Student: The target is the bacterial chemotaxis protein CheW: MRAQEEYFGVHADEKLQEEASEVQLVSFLLGEEEFGADILMVQEIIRMQPITRVPNAPHFVEGVINLRGKVIPIVDLRKRLHIDGITDKKKMRVIVVEVDTKMTGFIVDAVSQVLRIPKSTIEPPPSIVIAGIDSEYITGVSKLGEKLLILLDFSKILTTREKKALHEVET

The starting nanobody, numbered sequentially along its chain, is: QLQLVESGGGLVQAGGSLRLSCTASGSSNAMGWFRQGPGKEREFVAVIFRDSGDTYYVDSVKGRFTISRDNAKNTLYLQMNSLKSEDTAVYYCAAGPFFRERGEDYWGKGTRVTVSS

Predicted structure:
Amino acid sequence: MRAQEEYFGVHADEKLQEEASEVQLVSFLLGEEEFGADILMVQEIIRMQPITRVPNAPHFVEGVINLRGKVIPIVDLRKRLHIDGITDKKKMRVIVVEVDTKMTGFIVDAVSQVLRIPKSTIEPPPSIVIAGIDSEYITGVSKLGEKLLILLDFSKILTTREKKALHEVET
Amino acid sequence: QLQLVESGGGLVQAGGSLRLSCTASGSSNAMGWFRQGPGKEREFVAVIFRDSGDTYYVDSVKGRFTISRDNAKNTLYLQMNSLKSEDTAVYYCAAGPFFRERGEDYWGKGTRVTVSS
């Protein structure tokens, strides 16, 4: 552990207030829509690998991969979020996150960049944007040029039941 | 455990260039750079993933900064071109789990970059 936390203790309290004013997001595509998620959730971003299908997995679970000896379930975010569209398979990536001590990979159509967004520019998602999508994991929207950036919380994409089913796939 | 030593910081005029280096005592799949400007929190700058070779940048430096690594030397580089006064910061090398919230983040001591107008 780095010993600098005690040295920055006083400044950390002031910095926490400033951190609440801005967020850094990884931006990615699903279909034609641009999404953002807290970059601090991301463990790795990897290219598509052959996926081993698992019997009786939920529809949105593509299967598992072996990532350096760890078996990681792979979720197709387009299927999970009911997003259609055309994708360039060469641009597809897997964003690996850790939720509840379990690693999960999420297939996205492309990863774009890291954005620094003032928290004050984040608005509640409009009803039209989230119509037909469970809104629990959509935490807000922000402007990205002429389009919206839709903010996701990876920790909320799966329900408790879905997390249990995903755990059974890993075993 | 993993030790990271940054070098290459210094004083440079706006529009100039500087290359930062980070020597690591071991390897990690994710290595990157963060920076902390005066009175600001530490922010993400760039990351490179060894296995894929993919790189990602914060939007304010994209096109001006290039991250690269030399796996044989366990060395990470940040080539900084077209420097601006807002690039003034202490630059930190980091290794994975690359992001702060994941506990065993490995950070260097930092190297100062000052961009004069």

Tutor: Every structure and outcome here comes from computational prediction, and none from measurement.

Student: What's the verdict on F99L with R102K, in the binder's CDR3 loop?

Tutor: Favourable: predicted binding improves, and this becomes the parent sequence. Phe99 rests against target Ile39, Leu40 and Val42; the smaller leucine keeps Ile39 and Val42. Lys102 gives up arginine's salt bridge to target Glu98. The pose shifts, and these lost contacts don't explain the gain.

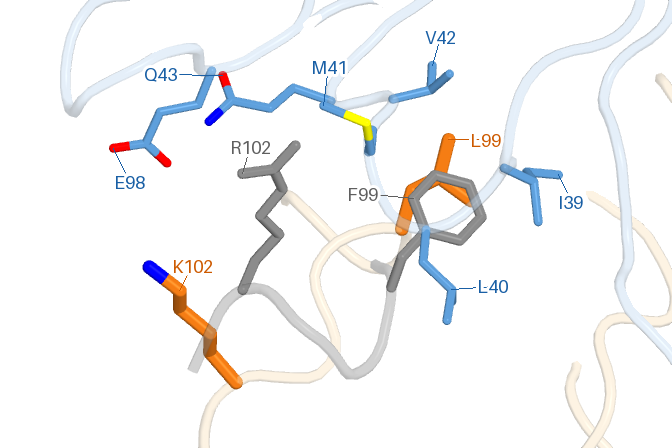
F99L and R102K near target Ile39, Leu40, Val42 and Glu98, with old side chains gray, new ones orange and target residues blue. The close-ups each come from a single predicted structure, whose polar contacts are dashed; a bond that most other predictions lack is treated as absent in the text.

Student: Is Y56I with L99V expected to increase affinity?

Tutor: No; little change is expected, so the parent stays. Just past CDR2, Tyr56 touches target Ile45 and Val111, whereas isoleucine touches Val111 and Gln113. Val99 trades leucine's contacts for target Met41 and a backbone hydrogen bond with Leu40. Elsewhere, binder Phe34 gains target Leu40, while binder Asp54 loses its salt bridge to target Arg47. Gains and losses may cancel.

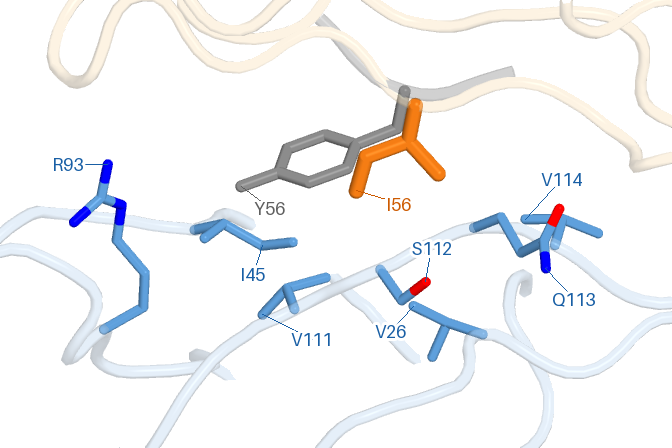
Y56I beside target Ile45, Val111 and Gln113.

Student: What are S52F and D54P, in CDR2, likely to do to binding?

Tutor: Likely diminish it greatly. Ser52 lies against target Arg47 and makes a backbone hydrogen bond to it, while Asp54 forms salt bridges with target Arg47 and Arg93. The variant has no reliable pose. Adding bulk and removing an acid could each disrupt the fit to this basic patch.

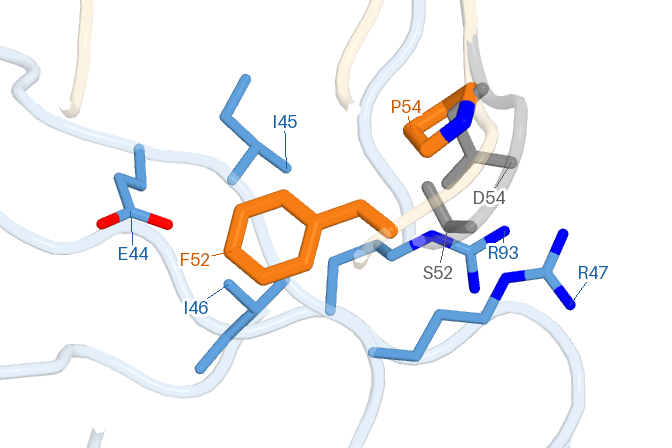
S52F and D54P laid onto the parent's pose, near target Arg47 and Arg93.

Student: Does the variant with S52Y and L99I outperform the parent sequence?

Tutor: No, it is predicted to underperform badly. Tyrosine puts a large ring where serine fits against target Arg47, and isoleucine branches closer to the backbone than the leucine touching target Ile39 and Val42. Either might fit poorly, but the new contacts are too uncertain to tell.

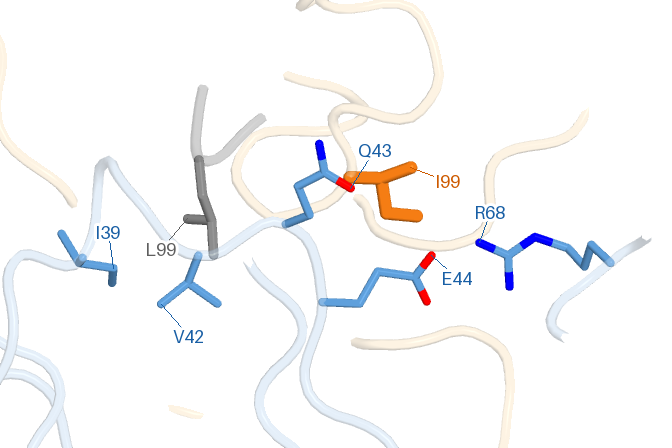
L99I laid onto the parent's pose, near target Ile39 and Val42.

Student: Is D54E with Y56F a favourable change?

Tutor: No, it is computed to be strongly unfavourable, with no dependable placement. Glutamate keeps the charge that pairs with target Arg47 and Arg93 but is longer. Phenylalanine keeps the ring that meets target Ile45 and Val111 but lacks the hydroxyl. Exact geometry may matter at either position.

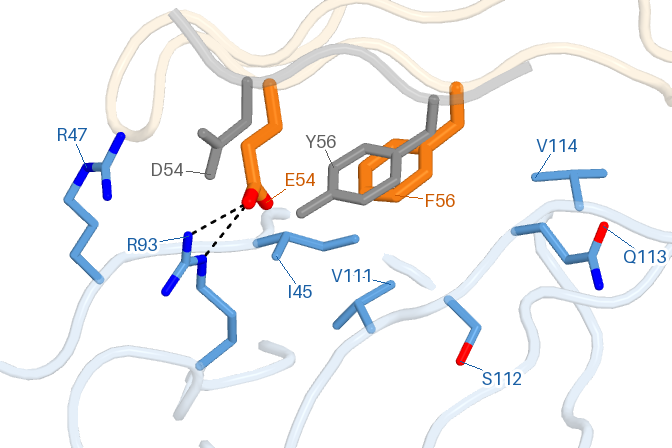
D54E and Y56F near target Ile45, Arg47, Arg93 and Val111.

Student: Should I expect F49Y with Y56W to leave binding intact, or change it?

Tutor: Expect a change, much for the worse. Phe49, in CDR2, sits against target Glu44 and Ile45, and Tyr56 shares Ile45. Both edits enlarge the side chain, possibly crowding this target strand, though the variant can't be placed with confidence.

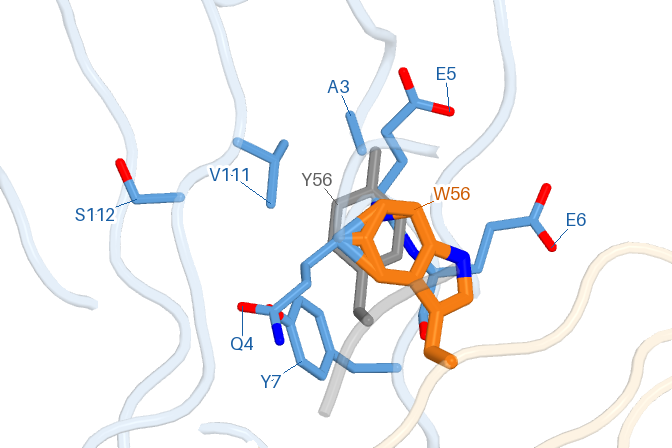
Y56W with target Glu5, Tyr7, Val111 and Ser112.

Student: What's the verdict on N29T with L99I?

Tutor: Unfavourable, with far weaker predicted binding and no trustworthy pose. Asn29, in CDR1, hydrogen bonds to target Glu44, which the shorter threonine may not reach. Isoleucine again replaces the leucine against target Ile39 and Val42, making it suspect, but neither variant isolates it.

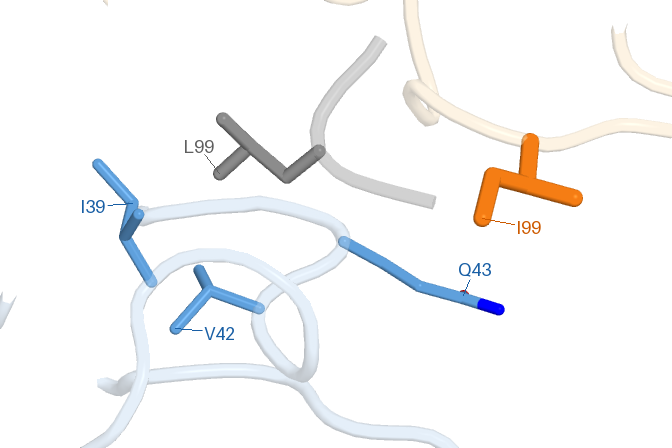
L99I overlaid on the parent's pose, beside target Ile39, Val42 and Gln43.

Student: Are P97G, L99F and R100S together expected to increase affinity?

Tutor: No; a large decrease is expected. In the parent, Pro97 grazes target Gln43, Leu99 meets target Ile39 and Val42, and Arg100 pairs with target Glu98. The variant's contacts are uncertain. Glycine may loosen CDR3, and serine can't form that salt bridge, but the three effects can't be separated.

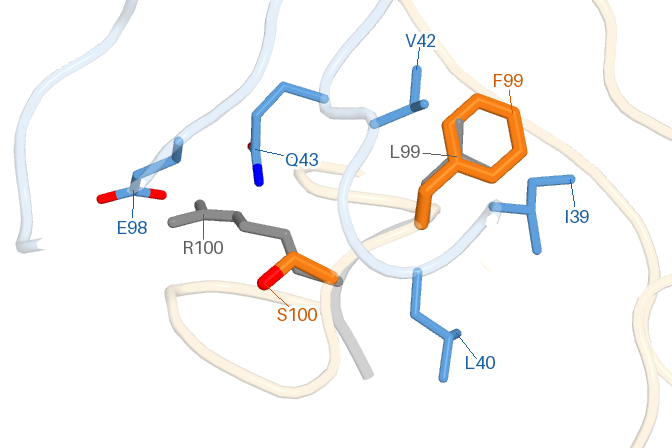
L99F and R100S near target Ile39, Val42 and Glu98.

Student: What are E101L and E104Y, further along CDR3, likely to do?

Tutor: Likely enhance binding, and both join the parent sequence. Glu101 only brushes target Leu40, whereas leucine settles against it, plausibly a better partner for that nonpolar helix residue. Glu104 skims target Met1 and tyrosine makes no lasting contact, so its contribution is unclear.

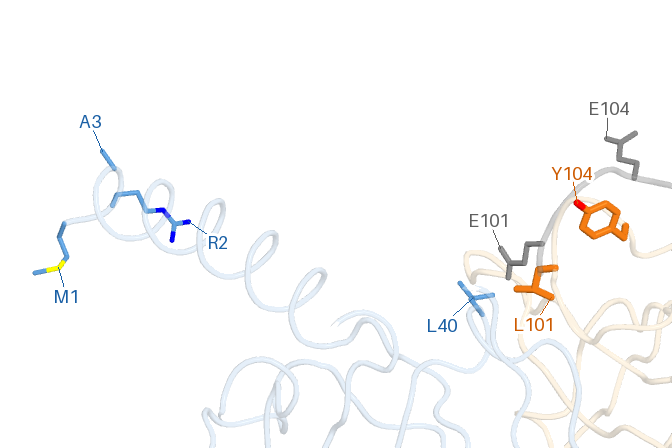
E101L and E104Y with target Met1 and Leu40.

Student: Is it fair to say that Y56K with F98R outperforms this parent?

Tutor: No, its modelled binding is far poorer, and its position is unresolved. Tyr56 covers target Ile45 and Val111, and Phe98 leans on target Gln43. Flexible, positively charged side chains probably replace those rings poorly, especially over nonpolar residues.

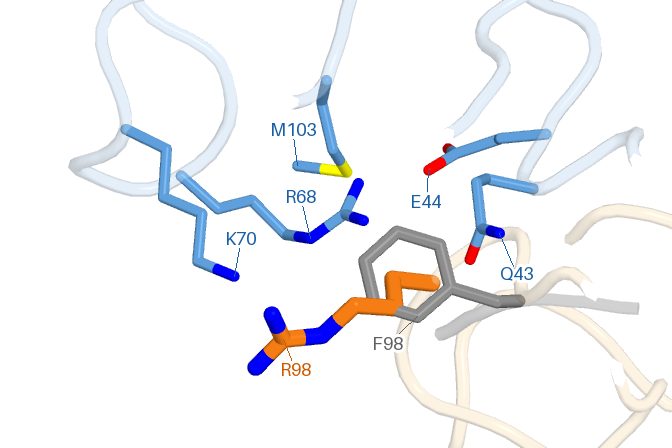
F98R laid onto the parent's pose, near target Gln43, Arg68 and Lys70.

Student: Could you say whether L99H with R100Y is favourable?

Tutor: It is predicted to be highly unfavourable. Leu99 now touches target Val42, and Arg100 contacts target Gln43 and Glu98. The variant binds in a different modelled pose: His99 just reaches target Glu32 and Glu33, while Tyr100 nestles among target Leu81, Ile83 and Ile138. Those contacts apparently don't compensate for the original arrangement.

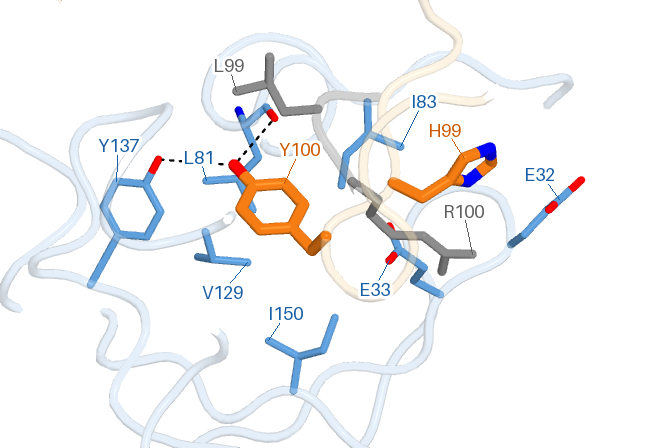
L99H and R100Y, with the parent laid onto the new pose, near target Glu33, Leu81 and Ile83.

Student: Should I expect F98G with R100L to leave binding intact?

Tutor: No, expect a change for the worse. Without its ring, binder position 98 hardly reaches target Gln43. Leu100 finds target Ile39 and Val42 but loses arginine's contacts with Gln43 and Glu98. The new nonpolar packing seems insufficient to offset the losses.

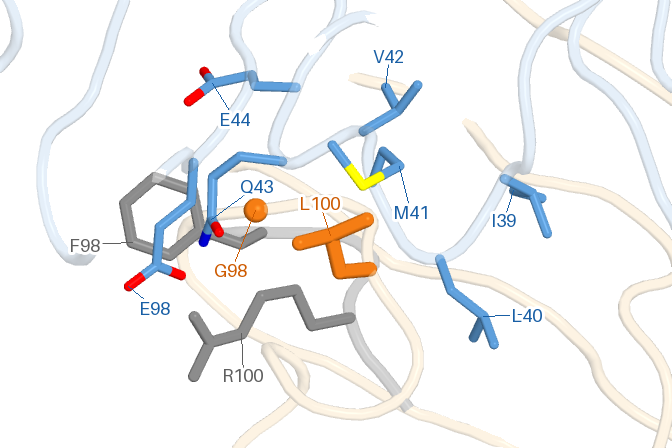
F98G and R100L near target Ile39, Val42, Gln43 and Glu98.

Student: What's the verdict on S28A, A30P and D54T?

Tutor: Unfavourable: computed binding falls sharply, leaving no convincing pose. Ser28 and Ala30 have no stable target contact, though proline could reshape CDR1. Threonine removes the charge that pairs Asp54 with target Arg47 and Arg93, a plausible but unproven cause.

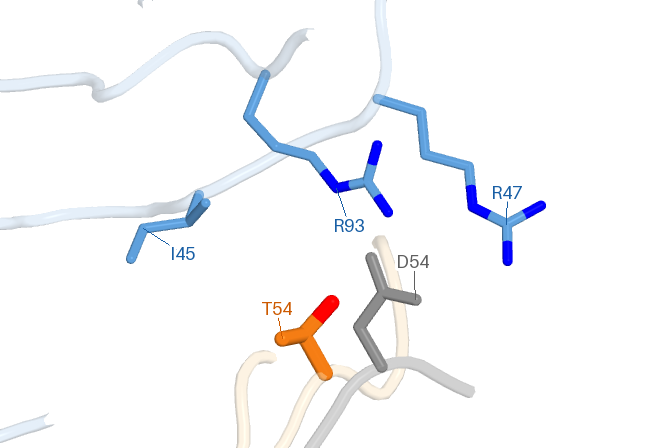
D54T beside target Ile45, Arg47 and Arg93.

Student: Is D51S with L101E expected to raise affinity?

Tutor: No; a steep drop is expected, and the pose is uncertain. Glutamate replaces the leucine lying against target Leu40. Earlier parents tolerate Glu101, however, so that may not explain everything. Asp51 has no consistent target contact but might support CDR2's shape.

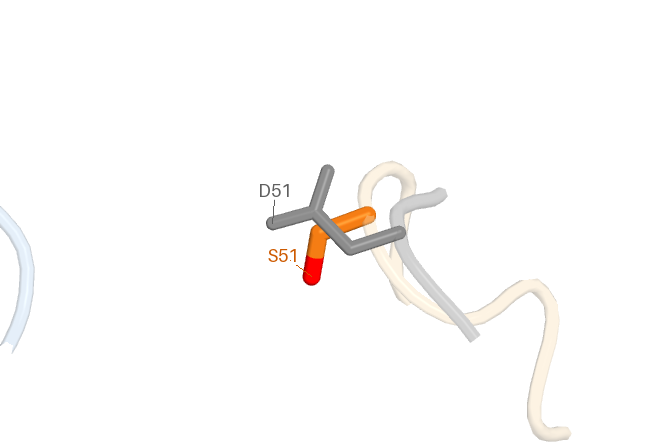
D51S, with no target residue close enough to be drawn.

Student: What are L99F, R100S and K102R likely to do to binding?

Tutor: Likely enhance it, and all three are kept. Leu99 touches only target Val42; phenylalanine adds target Ile39 and a backbone hydrogen bond with Gln43. Ser100 loses the salt bridge to target Glu98 and makes only glancing contacts. Arg102, unlike lysine, reaches target Leu40, and binder Pro97 gains a backbone hydrogen bond to target Arg68. L99F and R100S fare badly alongside P97G in an earlier parent, so their value seems to depend on the surrounding loop.

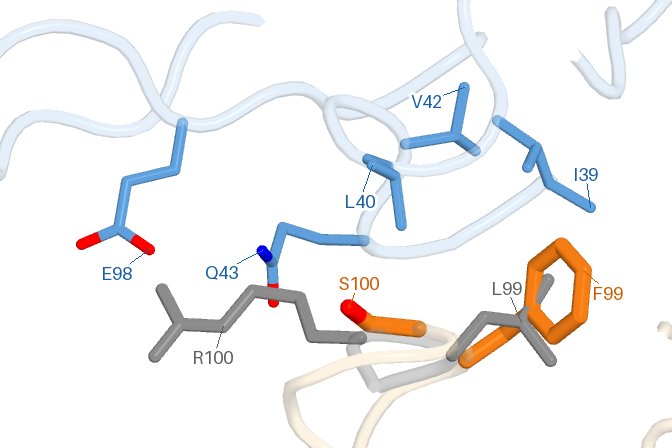
L99F and R100S among target Ile39, Leu40, Val42, Gln43 and Glu98.

Student: Which design ranks highest overall?

Tutor: That last variant, predicted to bind far better than the start. Its net edits are R100S, E101L and E104Y: QLQLVESGGGLVQAGGSLRLSCTASGSSNAMGWFRQGPGKEREFVAVIFRDSGDTYYVDSVKGRFTISRDNAKNTLYLQMNSLKSEDTAVYYCAAGPFFSLRGYDYWGKGTRVTVSS

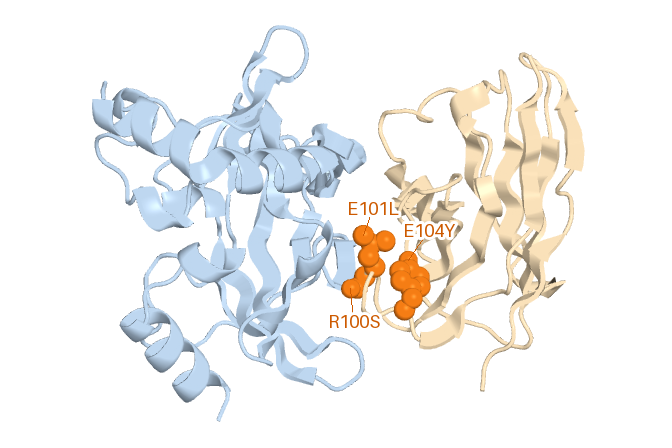
The whole final complex, with the target pale blue, the binder pale orange and side chains that differ from the start as orange spheres.

Student: So what does CheW want from a binder?

Tutor: The predictions favour nonpolar CDR3 side chains over target Ile39, Leu40 and Val42: phenylalanine or leucine at 99, depending on its neighbours, and leucine at 101. They also favour Phe98's ring against target Gln43 and Met103, with Pro97 retained.

Around CDR2, they favour a small Ser52 by target Arg47, a short acidic Asp54 pairing with target Arg47 and Arg93, and packing from Phe49 and Tyr56 along target Glu44, Ile45 and Val111. Isoleucine at 56 is tolerated alongside L99V. In CDR1, Asn29 supplies a hydrogen bond to target Glu44.

The unedited binder framework also takes part: Phe44 meets target Ile39 and Val114, Tyr57 and Asp59 make backbone hydrogen bonds with target Val114, and Glu43 pairs with target Arg116.

The predictions disfavour variants with bulky rings at binder position 52, replacements for Asp54, positive charges at 56 and 98, or glycine at 97 or 98. Because these edits all come in combinations, each is a caution rather than a rule.